# Nanobody substitutions at the surface of a GntR family regulator

The nanobody covers a largely helical surface of a GntR family transcriptional regulator from Planctomycetota, where charged side chains border a hydrophobic patch and several loops. Effects on binding are judged from computer models, so all structures and outcomes are calculated rather than measured.

Target sequence: MYLHLDHQSGEPIYRQIVEQIKFKIACGQLVPADRLPSIRELAGQLKVNPRTVVQAYDELQSGGLVVCKQGQGVFITDNHGAMPAGLRRKAIEDLIKRTLAETSRLGADVSEVRRIFEEVAKEMGAGK

Starting nanobody: QVQLQESGGGSVQPGGSLTLSCAASGYTSSSDLMGWFRQAPGKENEGVAAIKSSGSFTTYADSVKGRFTISRDNAKDTVYLRMNSLKPEDTAIYYCASIGVRPGGGGLLVYWGQGTQVTVSS

Co-folded model of the target and the binder:
């Protein structure tokens, strides 16, 4: 993981680590269940004291942004804000548009796609 | 509760400039980040730049570093994104966001604006 540290800033280095990880989570670069670098790995990458990374990870854990799983590492949690409804809606619309373009190339009209969609959706709901 | 209103989007030619504004109302903590995110058609959300509500810290995506500048005006509760040397790749819907942490370890609390379109084309 690459972070940009500003040693001339008045902001403590551990805070800069925290803020950039918050930003990466908010933008979806870090998603739930992603594993963060170990304290040693990140301290080496950033050329900072390992204690600085410990402070950053402790703050992230206190905020509920990460969880330490014993013997497995430090992971991004899933208790973050959802994308705006408009953004999520547009992403869904784009997927549907791509699907309809592909099924049209296969000769399916919208009625046929709707029927097959309902069948597949039932199958996926039953299969959990 | 934070409400965010973006403005300043539009169309420009490659090499042009735009300045986006994000007016905030309601609470922001001095420890919150205020940021700009963008989503191009068919692409994932990308963080562009962020500034602490206090103004003490800024960060940029590598793709915009040196071309974009984030700033704030404390008197107006407004965050700005000055975009210079615009490229077609910068075409996206730009969203303002306030990024905080819920009390009691509840994770991120993000408030999003409705977005403003930026189009860079010849």

Numbering is sequential along each chain, with no antibody scheme applied. The starting nanobody serves as the initial working design, and each trial modifies, and is compared with, the best design so far.

## Trial 1: L33I/V101I/L108S

L33I/V101I/L108S sharply decreases predicted affinity. The variant has no reliable pose, so its contacts are unknown. All three original residues pack against target Lys22, and CDR3 Leu108 also meets target Ile25, Ala26, Leu65 and His80, a pocket that serine probably cannot fill.

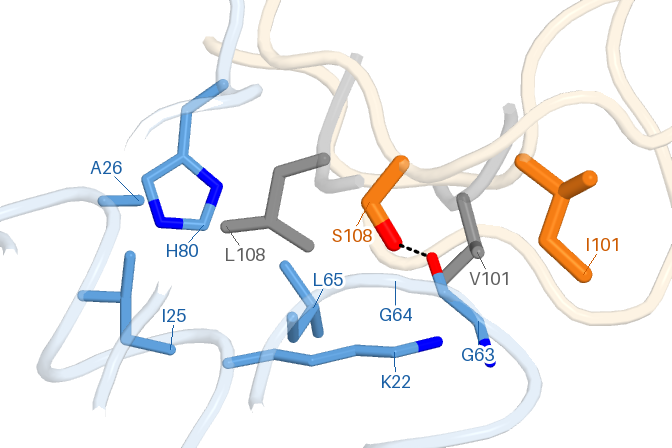
L108S and V101I (old side chains gray, new orange) are shown with target residues in blue, including Lys22, Ile25 and Leu65. These views use one predicted model apiece and draw its polar contacts as dashes; the text follows the consensus of the predictions, so the two can differ.

## Trial 2: L33A/G107Y/V110P

With L33A/G107Y/V110P, predicted affinity falls steeply, and the complex cannot be modelled confidently. Alanine shortens a CDR1 side chain that lay against target Glu19, Lys22 and Phe23. Tyrosine and proline may constrain CDR3, where Gly107 made a backbone hydrogen bond to target Gly63.

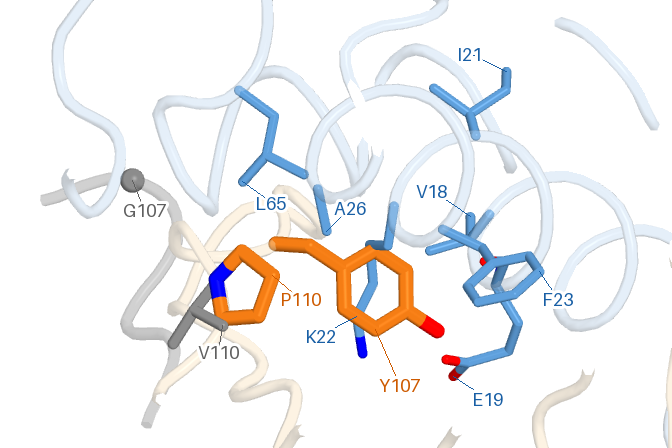
G107Y and V110P are overlaid on the earlier pose, with target Glu19, Lys22 and Phe23.

## Trial 3: A50M/V101D

A50M/V101D increases predicted affinity and becomes the working design. In CDR2, methionine retains alanine's contact with target Phe23 and also reaches Glu19. In CDR3, aspartate trades valine's packing on target Lys22, Gly63 and Leu65 for a salt bridge to Lys22. Longer reach and charge pairing could both contribute.

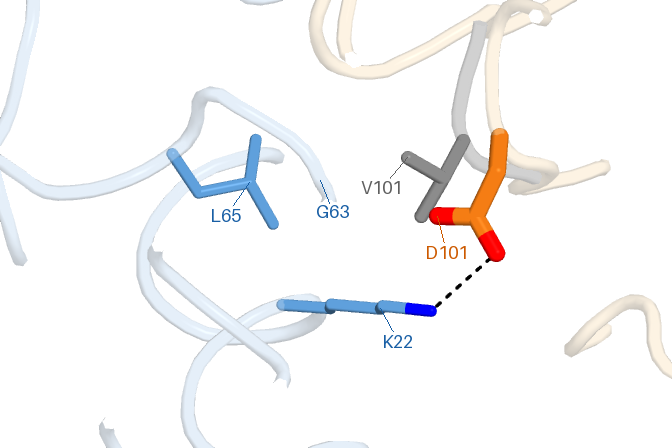
V101D appears beside target Lys22, Gly63 and Leu65.

## Trial 4: L33R/L108V

Predicted affinity decreases greatly with L33R/L108V. Arg33 forms a salt bridge to target Glu19 but sits near the like-charged Lys22, and binder Lys52 loses its own bridge to Glu19. The shorter Val108 loses target Ile25 and Leu65 while meeting Ala26, and the nanobody shifts.

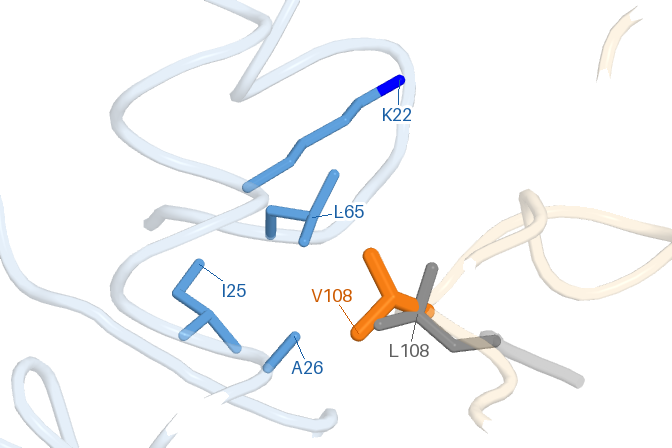
L108V is shown with target Lys22, Ile25, Ala26 and Leu65, the old binder overlaid on the new pose.

## Trial 5: S56T/G107S

S56T/G107S causes a large decrease in predicted affinity. CDR2 Thr56 loses serine's hydrogen bond to target Glu11, and the backbone bond to target Gly63 passes from binder position 107 to Gly106. Even small additions may disturb these loops.

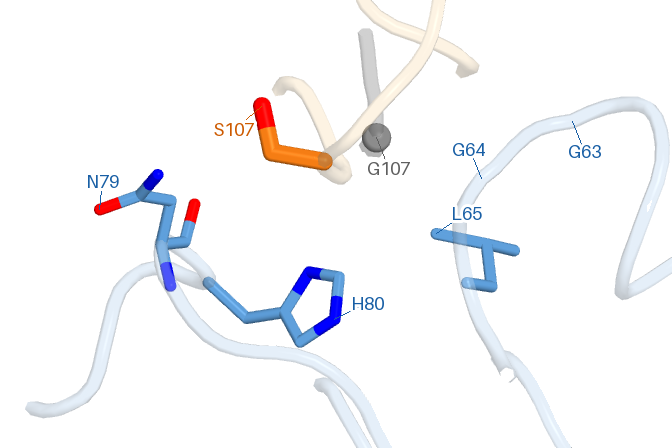
G107S is drawn near target Gly63, Leu65, Asn79 and His80.

## Trial 6: I99V/R102T/L108F

For I99V/R102T/L108F, predicted affinity is far lower and no dependable pose emerges. In CDR3, Ile99 packed on target Phe23 and Ala26, whereas Arg102 had no stable contact. Shortening Ile99 while enlarging Leu108 may spoil the hydrophobic fit.

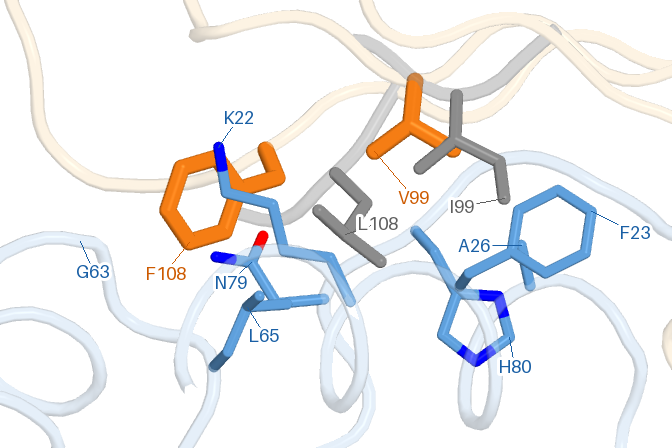
L108F and I99V appear with target Lys22, Phe23, Ala26 and Leu65.

## Trial 7: M50P/G106D/G107R

M50P/G106D/G107R lowers predicted affinity drastically, leaving the pose uncertain. Proline removes the methionine that covered target Glu19 and Phe23 and may distort its strand. Replacing two glycines also restricts the CDR3 backbone that approached target Gly63.

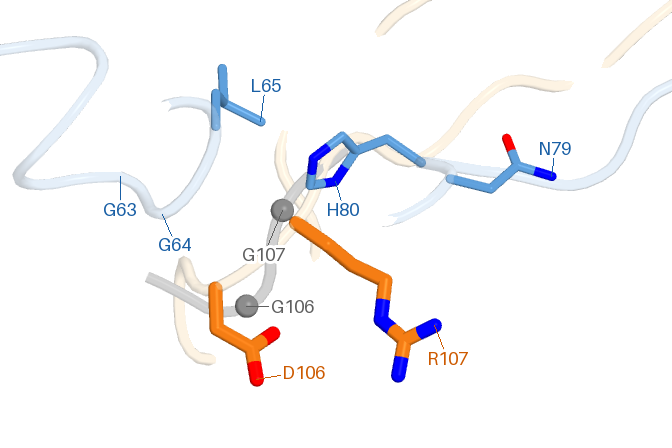
G107R and G106D are shown near target Gly63, Asn79 and His80.

## Trial 8: L33Y/K52N

Predicted affinity increases with L33Y/K52N, which is carried forward. Tyr33 keeps leucine's contact with target Glu19, gives up Lys22 and hydrogen-bonds to Glu11. Asn52 also bonds to Glu11, replacing a lysine that bridged Glu11 and Glu19 but lay near target Arg15. Neutral donors may suit this mixed-charge patch by avoiding repulsion. Binder Ser56 switches its bond to the backbone of target Ser9.

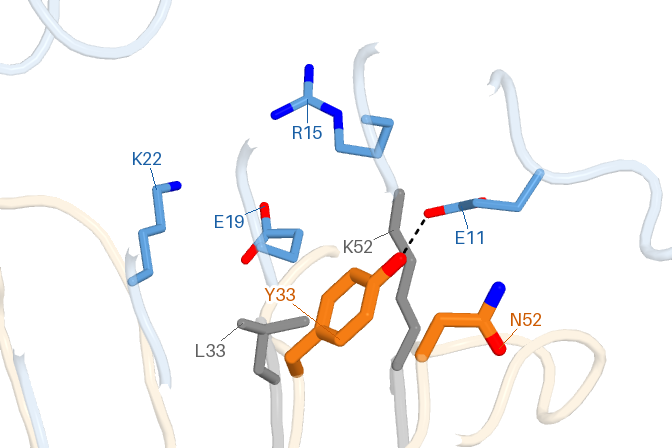
K52N and L33Y appear with target Glu11, Arg15, Glu19 and Lys22.

## Trial 9: Y33V/D101E

Y33V/D101E leaves predicted affinity essentially unchanged, and the working design stays. Val33 still meets target Glu19 but loses the Glu11 bond. The longer Glu101 preserves the salt bridge to target Lys22 and adds packing on Lys22 and Leu65, so the effects may cancel.

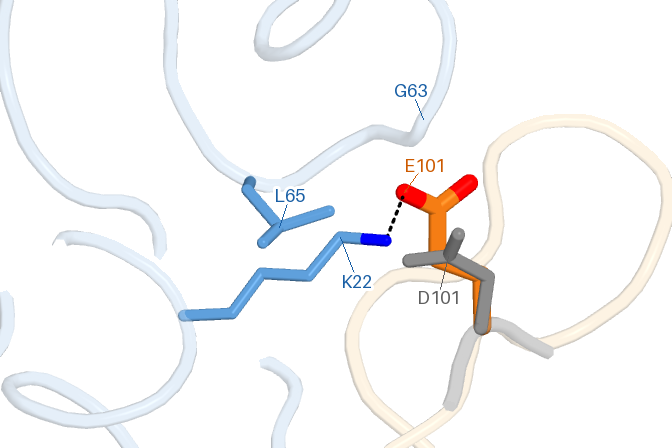
D101E is drawn with target Lys22, Gly63 and Leu65.

## Trial 10: I99Y/G105N/L108P

A steep decrease in predicted affinity follows I99Y/G105N/L108P. Tyr99 meets target Lys22 instead of Phe23, Asn105 loses glycine's marginal contacts, and Pro108 leaves leucine's pocket. The pose shifts and binder Asp101 loses its salt bridge, suggesting that CDR3 has come unseated.

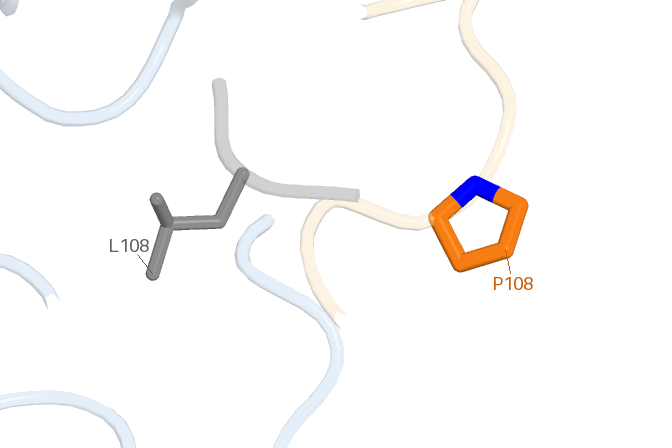
L108P is shown with the old binder overlaid on the new pose and no target residue close enough to draw.

## Trial 11: M50H/S56H

M50H/S56H greatly decreases predicted affinity. His50 gains a hydrogen bond to target Glu19 but loses Gln20, while His56 forfeits the bond to target Ser9. Binder Tyr33 also loses its Glu11 bond, so the rigid rings may disrupt the surrounding polar network.

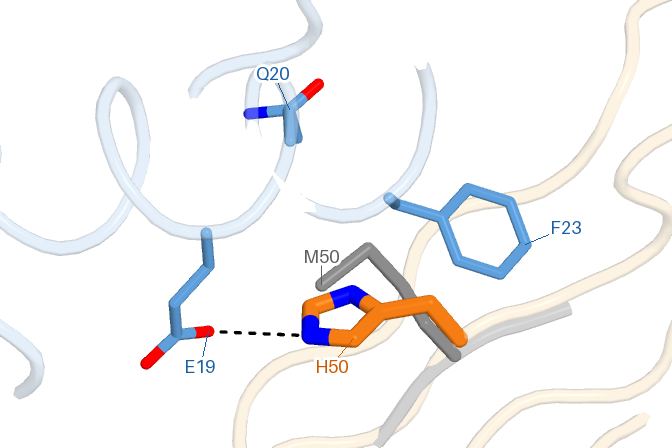
M50H appears beside target Glu19, Gln20 and Phe23.

## Trial 12: Y33T/G107K/L108T

Under Y33T/G107K/L108T, predicted affinity decreases. Thr33 loses the bond to target Glu11 and only grazes Glu19. Thr108 takes over the backbone bond to target Gly63 from position 107 but retains only Leu65 of leucine's packing partners. New framework contacts from Asn45 to target Leu87 and Lys90 apparently fail to compensate.

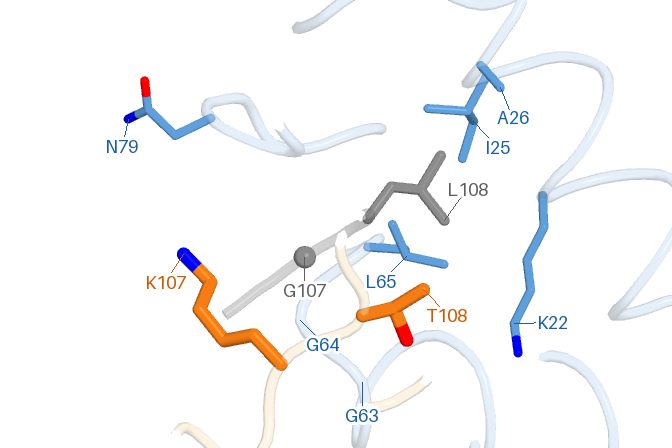
L108T and G107K are shown with target Lys22, Ile25, Gly63 and Leu65.

## Trial 13: D32S/S53P/D101N

D32S/S53P/D101N raises predicted affinity and becomes the working design. Asn101 replaces the salt bridge to target Lys22 with a hydrogen bond, and binder Tyr33 gains packing on target Arg15. Positions 32 in CDR1 and 53 in CDR2 make no stable contact before or after. The contacts do not clearly explain the gain, though loop shape may matter.

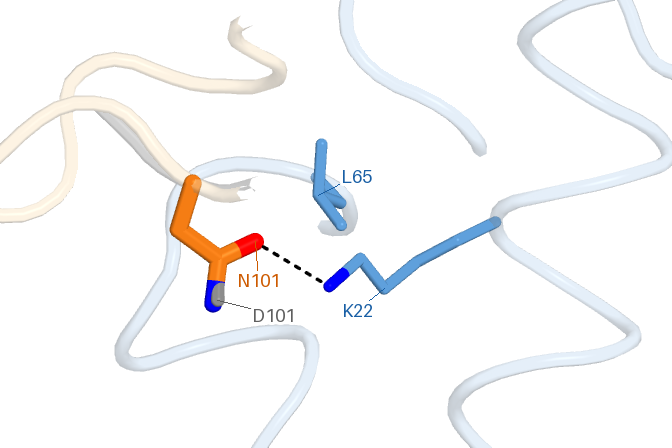
D101N is drawn with target Lys22 and Leu65.

## Trial 14: S56A/G107L

Predicted affinity drops sharply with S56A/G107L. Ala56 touches target Ser9 but lacks the hydroxyl to bond with it. Leu107 cedes the target Gly63 bond to binder Gly106, and framework Trp112 loses target Met83 and Leu87, suggesting a disturbance beyond the loop.

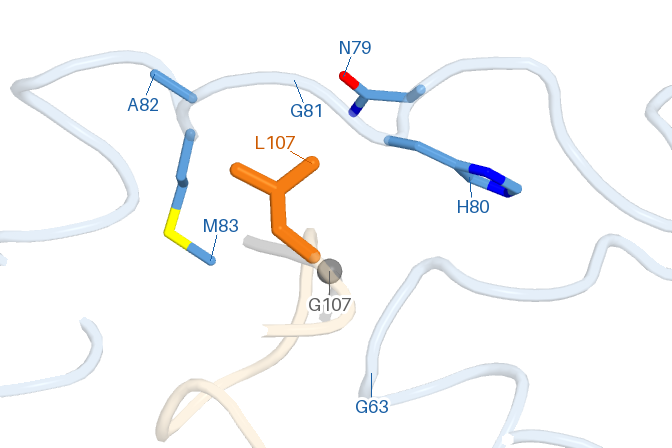
G107L is shown near target Gly63, Asn79 and His80, the old binder overlaid on the new pose.

## Trial 15: Y33N/L108F

Y33N/L108F brings a large decrease in predicted affinity. The shorter Asn33 keeps target Glu19 but loses Glu11 and Arg15. Phe108 retains leucine's packing partners yet loses its backbone bond to target Gly81, and binder Ser56 loses its bond to target Ser9. Hydrophobic bulk alone seems insufficient.

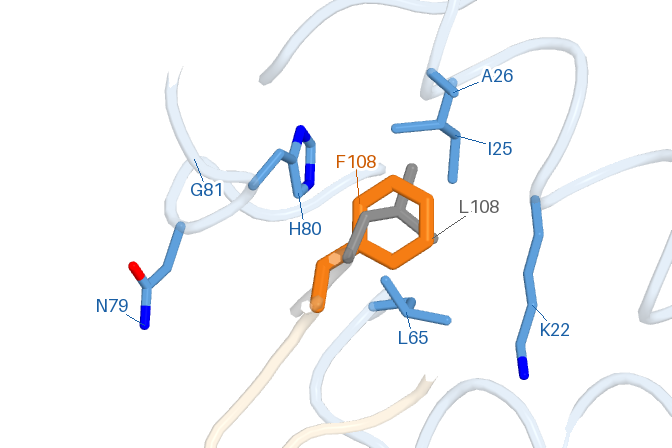
L108F appears with target Lys22, Ile25, Ala26, Leu65 and Gly81.

## The final design

The best design comes from trial 13 and carries D32S/L33Y/A50M/K52N/S53P/V101N. Its interface is confidently modelled, and its predicted affinity is far above that of the starting nanobody.

Final sequence: QVQLQESGGGSVQPGGSLTLSCAASGYTSSSSYMGWFRQAPGKENEGVAMINPSGSFTTYADSVKGRFTISRDNAKDTVYLRMNSLKPEDTAIYYCASIGNRPGGGGLLVYWGQGTQVTVSS

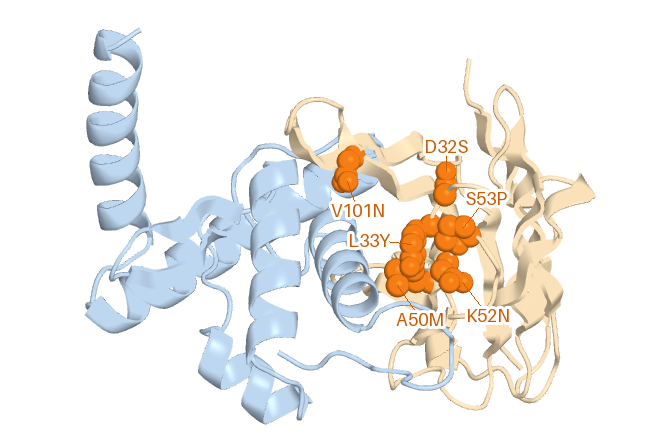
The final complex shows the target in pale blue, the binder in pale orange and the substituted side chains as orange spheres.

## What the target asks of a binder

Because every trial combines substitutions, individual preferences remain inferences. The predictions favor a hydrophobic core: binder Leu108 against target Lys22, Ile25, Ala26 and Leu65, with Met50, Ile99 and framework Phe37 around target Phe23. Framework Tyr95 and Trp112 extend the interface to target Leu87.

At the polar margins, they favor neutral donors, with binder Tyr33 and Asn52 facing target Glu11 and Ser56 bonding to target Ser9, although Val33 is tolerated alongside Glu101. Position 101 appears to want a hydrogen-bond acceptor for target Lys22, which need not be charged.

The predictions discourage positive charge near target Arg15 and Lys22, and any replacement of binder Ser56, Gly107 or Leu108. Every variant that alters one of these three has lower predicted affinity.